The target, a DUF4844 domain-containing protein from Flavobacterium: MSKKEDLIIKLLELKSGCKFERNESLFYSGISDNALKMHLNKLLNNSIDDFIFKIKNGADKIEFQKLIEKGVNQFNSFNLDTEERERICLYYEEIMDIIKLESSDGILNKWMYGFDF

The starting design, a 74-residue minibinder: RERVRRLLKERGLEGLFVERGFGPHMQRVRALRFRLYELEEAGASEEEIEAVMREYEEAFREVKRLLEEARRRQ

Predicted structure:
């Protein structure tokens, strides 16, 4: 099995999963508003598709980091509370683990807090 | 659920995420927040909620201190 194919399979598994649901292992309560949950799922899934496309076409670390930035910025208009923003960042860490990207170069922290550290 | 969220906001105890850092400290913060929500849902007394809230505040402040320390090292 090629390394690219393995990464794509794992991203597709993440895309197909029920996201933003209660998850006790992560101490996450879940989103009760079904319309919001579905919309956030769609945005995250669109972002996952962007990563799949970049893997298929060859991408370096900086290109993946730009996709993370594009991805989290999709959520800016939703007035999400802190727990939802934390969960989104954890999904991007999961994507980073799948694609073997060690760091977002401060993009996740900057999006969450307004500064990098 | 609503009351705990309001208390967290009033005390400035929201907004923690650290990419790949402070793992056990962040785990404790999230676990204590989750327990607060469970206690409220279960109808726990004000005293029980406040006891866990004090633990949460201490865990939160520790992560916040580590974040600020890491920020100054940039």

The site combined hydrophobic target residues, including F27, L108, M112, Y113 and F117, with acidic ones such as D81, E86, E93 and D97. The binder met it with three helices and the loop following helix 1. All structures were modeled, and every statement about binding is a prediction drawn from those models, not a measurement.

The first mutant changed F to Y at position 17, where the binder's loop lay against target C89, L90, E93, L108, M112 and Y113. Predicted affinity was higher, and the mutant became the current lead. The tyrosine gave up packing with L90 and Y113 but hydrogen-bonded to E93, while binder R20 lost its backbone bond to that residue. A hydroxyl probably suited this hydrophobic patch because a carboxylate bordered it.

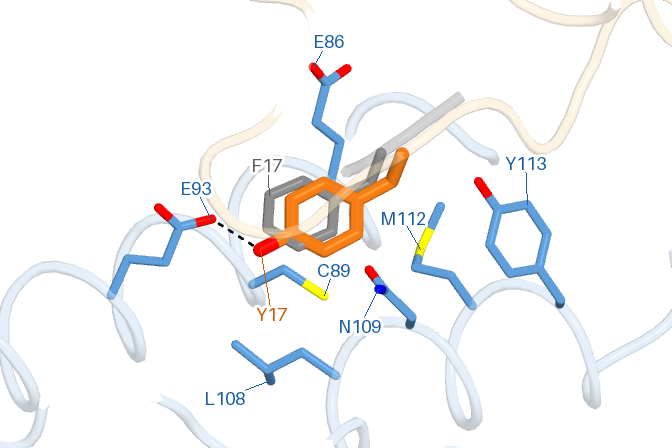
F to Y at position 17, with the old side chain gray, the new one orange, and target residues including C89, E93 and Y113 blue. These views use one predicted model apiece and draw its polar contacts as dashes; some don't hold up in repeat predictions, and the text doesn't count them.

In helix 2, E to K at position 38 reversed the charge of a residue salt-bridged to target R22. Predicted affinity was about the same, and the lead was kept. The lysine scarcely reached R22, suggesting that the bridge contributed little.

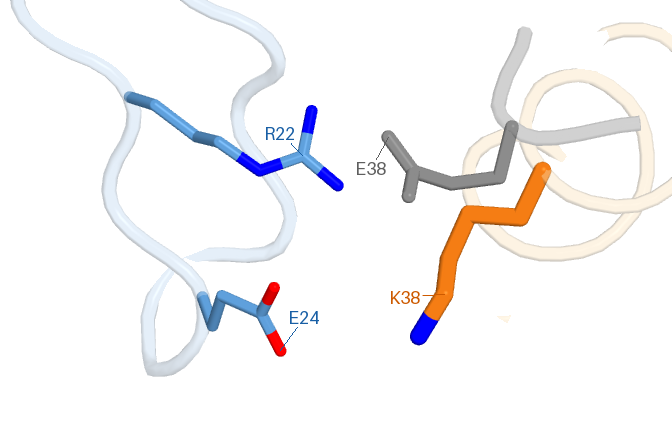
E to K at position 38, beside target R22 and E24.

The substitution of E to H at position 19 replaced a loop residue that hydrogen-bonded to the side chain and backbone of target S104, touched L108, and bonded through its own backbone to N109. Predicted affinity was far lower. The mutant could not be placed reliably, so its contacts were unknown; histidine may have been unable to reproduce the carboxylate's hydrogen bonds.

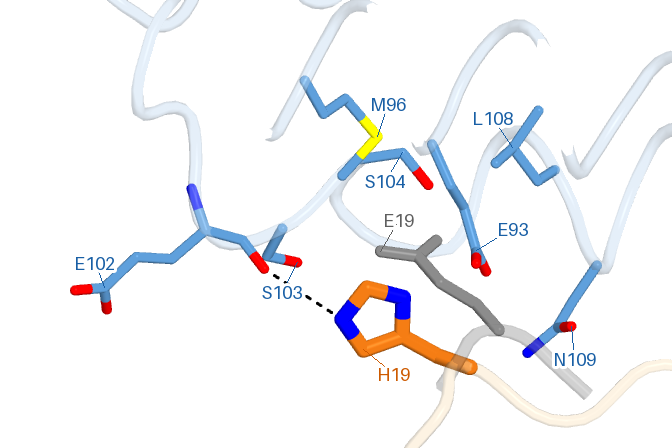
E to H at position 19, near target S104, L108 and N109.

Next door, V to S at position 18 altered a residue that only grazed target N109 and Y113. This mutant had higher predicted affinity and took over as the current lead. Serine also made little contact, but binder Y17 now packed against target N109, so the benefit may have come from a small adjustment of the loop.

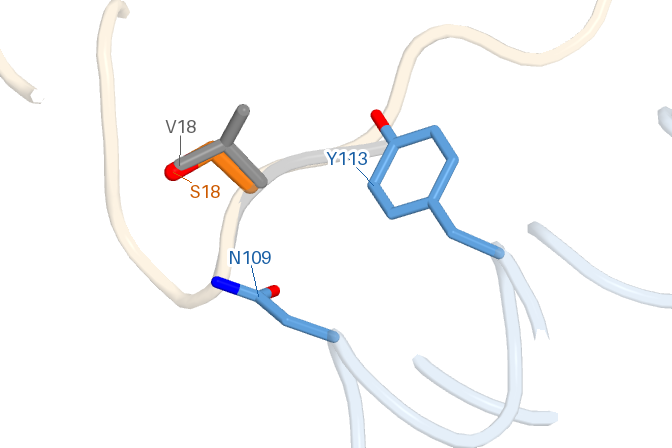
V to S at position 18, with target N109 and Y113.

L to Y at position 16 enlarged a loop residue in marginal contact with target E86 and Y113. Predicted affinity fell. The tyrosine packed against Y113, but binder E14 lost contact with target T82, and binder Y17 with target N109. Accommodating the ring apparently disturbed its neighbors.

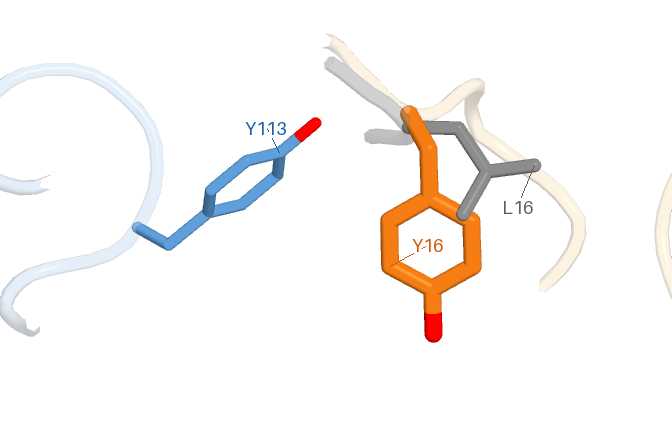
L to Y at position 16, beside target Y113.

The recently introduced serine, which brushed target E93, N109 and Y113, was then changed by S to Y at position 18. Predicted affinity rose, and the substitution was carried forward. The tyrosine rested on N109, plausibly covering surface that valine and serine were too short to reach. Elsewhere, binder K9 gained a salt bridge to target D81, and binder L67 packed against target F117.

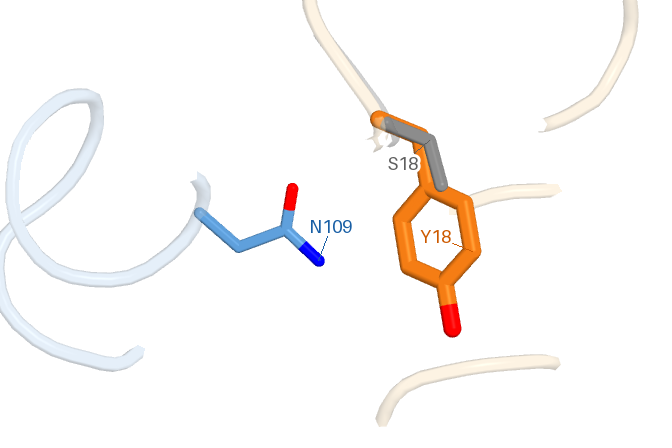
S to Y at position 18, beside target N109.

R to H at position 20 replaced a loop arginine that paired with target D97, hydrogen-bonded to the backbone of L101 and E102, and in the current lead again made a backbone bond to E93. The result was lower predicted affinity. Histidine merely packed against E93, probably lacking the length and charge to engage the other partners.

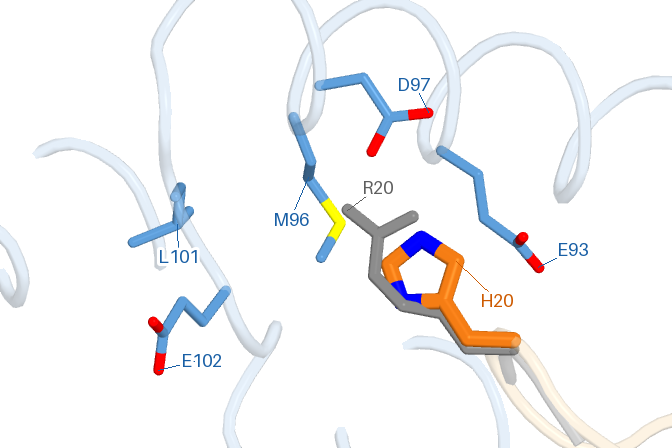
R to H at position 20, among target E93, M96, D97, L101 and E102.

G to R at position 15 added a side chain where the binder's loop backbone hydrogen-bonded to target Y113. Predicted affinity dropped sharply. The arginine packed on Y113 and bonded to target T82 and the M112 backbone, but the original bond was gone and its charge lay near target R85. Repulsion and local rearrangement likely outweighed the new contacts.

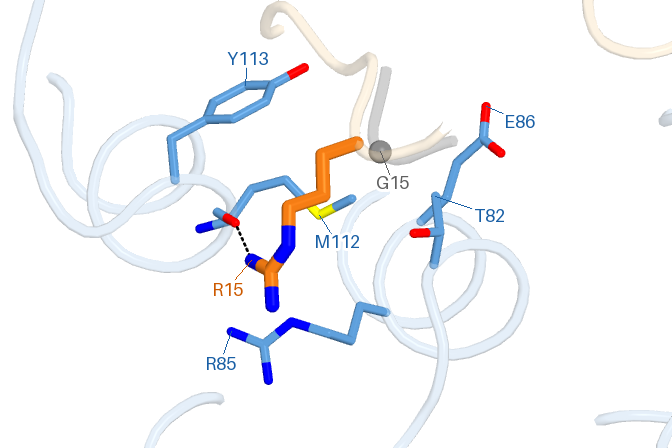
G to R at position 15, near target T82, R85, M112 and Y113.

One mutant combined R to K at position 5, in helix 1, with L to I at position 67, in helix 3. The arginine had formed salt bridges with target D81, E83 and E84, and the leucine had touched target F117. Predicted affinity was higher, and both substitutions entered the current lead. The lysine paired only with D81, the isoleucine just skimmed target Y113, and binder K9 lost its bridge to D81. These sparser contacts did not explain the gain, and neither substitution was tested alone.

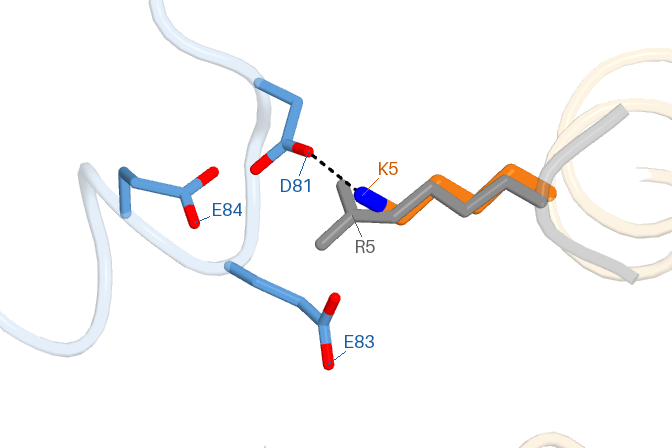
R to K at position 5, with target D81, E83 and E84.

A to M at position 31 lengthened a helix 2 residue resting on target F27. With predicted affinity essentially unchanged, the lead stood. Methionine touched the same ring and found no new partner, so alanine seemed sufficient.

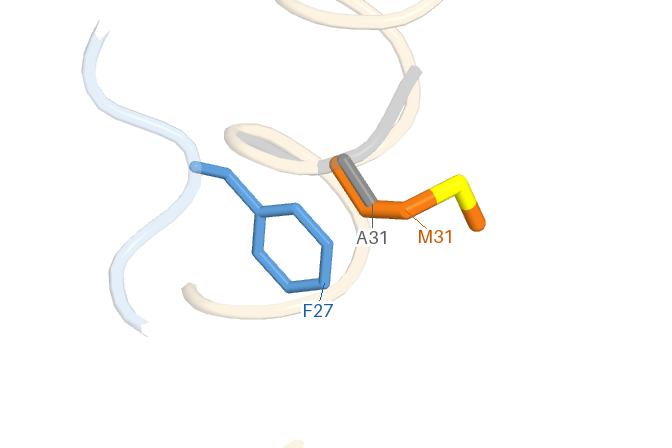
A to M at position 31, beside target F27.

In helix 1, L to M at position 8 exchanged a residue with no persistent target contact. Predicted affinity held level, and leucine was retained. Methionine likewise stayed off the target, consistent with a conservative change outside the interface.

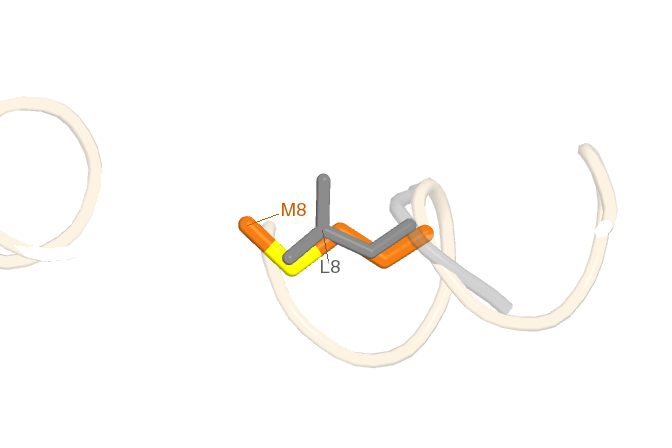
L to M at position 8, with no target residue close enough to be drawn.

E to P at position 14 altered the loop residue lying against target T82. This lowered predicted affinity. Proline kept that contact and binder G15 gained a backbone bond to T82, but binder Y17 came away from target N109. Proline's restricted backbone may have bent the loop unfavorably.

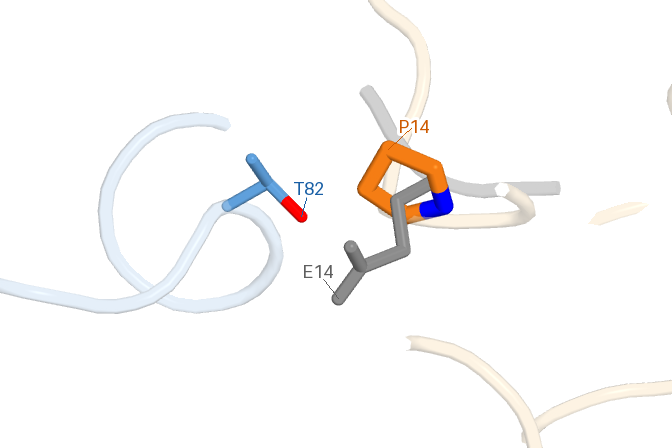
E to P at position 14, beside target T82.

R to S at position 30 shortened a helix 2 residue that both packed against target F27 and formed a salt bridge with E86. The mutant's predicted affinity was lower. Serine still touched F27, pointing to the missing charge pair as the likely cost.

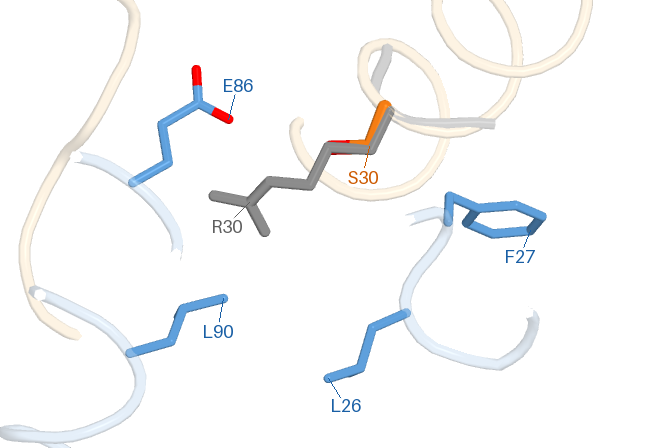
R to S at position 30, among target L26, F27, E86 and L90.

L to N at position 16 put a polar amide in place of the loop leucine that lightly touched target E86 and Y113. A large fall in predicted affinity followed. Asparagine made only glancing contact with target M112 and Y113, while binder Y17 lost its packing on target C89 and E93 and its hydrogen bond to E93. Together with the tyrosine mutant here, this suggested that leucine helped hold the loop in position.

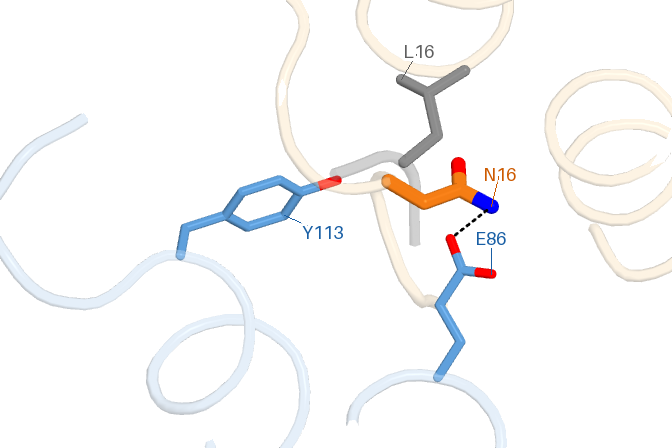
L to N at position 16, with target E86 and Y113.

In helix 3, R to A at position 71 trimmed a side chain lying across target Y113, F115 and F117. There was no clear change in predicted affinity, and arginine stayed in the lead. Alanine reached only F117, implying that the other aromatic contacts were dispensable.

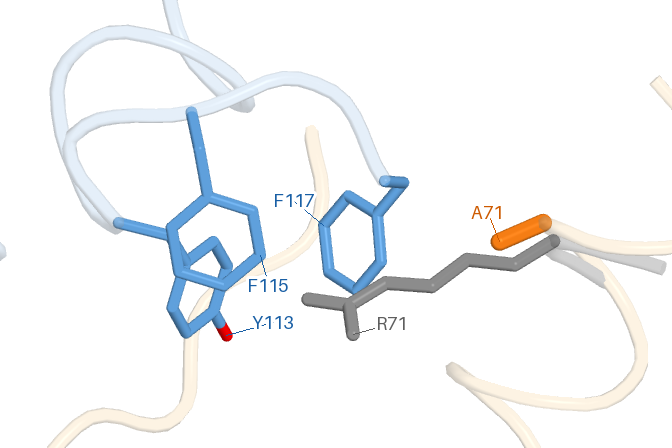
R to A at position 71, with target Y113, F115 and F117.

A to M at position 31 then recurred alongside F to H at position 60, in helix 3. The alanine had touched target F27, whereas the phenylalanine had no lasting target contact. Predicted affinity was comparable to that of the current lead, and neither substitution was kept. Methionine again met F27, and histidine remained off the target. In the binder's loop, G15 gained a backbone bond to target T82 and Y17 lost contact with target N109, apparently with little net effect.

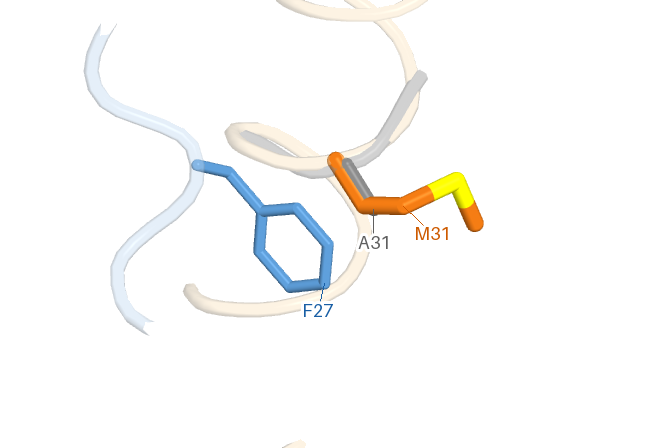
A to M at position 31 in the double mutant, beside target F27.

E to R at position 14 reversed the charge of the loop residue next to target T82. Predicted affinity remained similar, leaving the lead in place. Arginine touched both T82 and target F117, while binder R20 lost its backbone bond to target E93. Given the proline result, backbone freedom seemed to matter more here than charge.

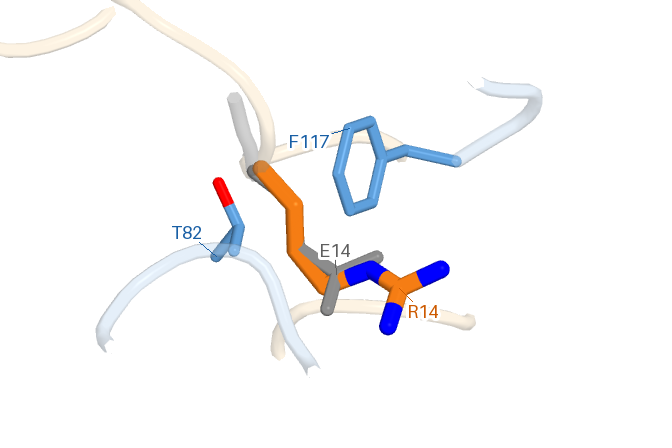
E to R at position 14, with target T82 and F117.

E to L at position 19 swapped the glutamate that engaged target S104, L108 and N109 for a hydrophobic residue. Predicted affinity was much lower. As with histidine, no dependable bound arrangement emerged. Leucine's side chain cannot form hydrogen bonds, which supported the inference that the carboxylate anchored the loop at S104.

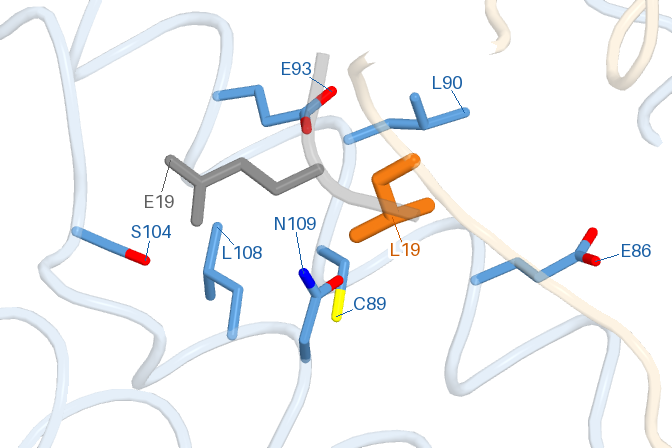
E to L at position 19, near target E93, S104, L108 and N109.

G to Y at position 15 was paired with R to L at position 30. The glycine's backbone had bonded to target Y113, and the arginine had engaged target F27 and E86. Predicted affinity fell steeply. The binder shifted on the target, with the new tyrosine against Y113, F115 and F117 and the leucine hardly reaching L26, F27 and L90. Binder Y17 lost its hydrogen bond to target E93, and binder K5 its bridge to target D81. Crowding in the loop and loss of the E86 salt bridge could both have contributed, but their effects could not be separated.

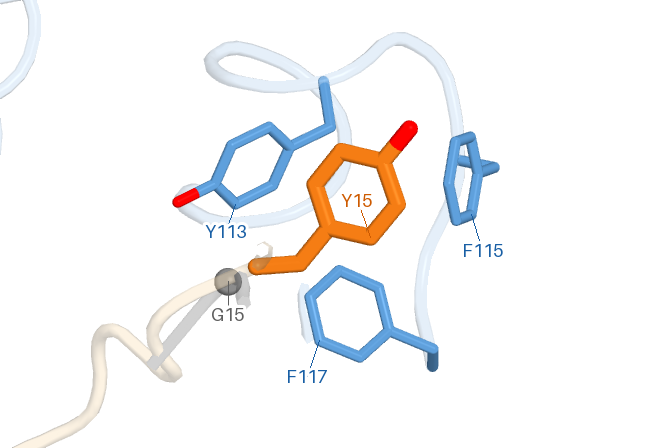
G to Y at position 15, near target Y113, F115 and F117, with the old binder laid onto the new pose.

The best design overall carried R to K at position 5, F to Y at position 17, V to Y at position 18 (by way of serine) and L to I at position 67. Its predicted affinity was far higher than that of the starting design, and its interface was modeled with confidence.

Its sequence: RERVKRLLKERGLEGLYYERGFGPHMQRVRALRFRLYELEEAGASEEEIEAVMREYEEAFREVKRLIEEARRRQ

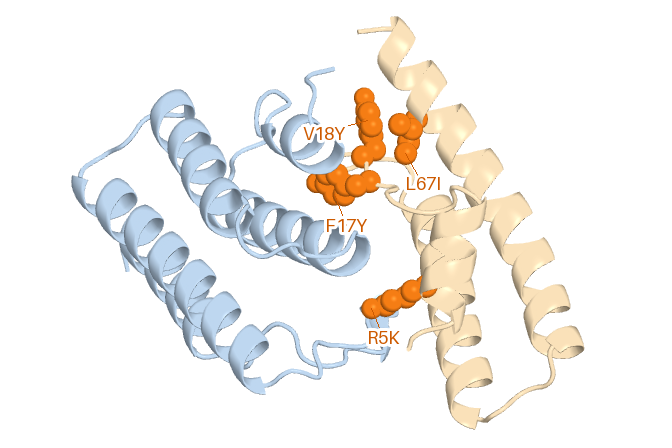
The final complex, with the target pale blue, the binder pale orange, and side chains that differ from the start as orange spheres.

The predictions favored an interface built around binder loop positions 15 to 20: glycine at 15, leucine at 16, tyrosine at 17 to combine packing with a hydrogen bond to target E93, and tyrosine at 18 to reach target N109. Glutamate was preferred at 19, facing target S104, and arginine at 20, facing target D97 and the nearby backbone. Outside the loop, they favored arginine at 30, opposite target E86, and lysine at 5 with isoleucine at 67 as a pair. The substitutions tried at binder positions 8, 31, 38, 60 and 71 made little difference, and position 14 accepted either charge. For high predicted affinity, the changes to avoid were proline at 14, bulky residues at 15, tyrosine or asparagine at 16, and loss of the charged side chains at 19, 20 and 30.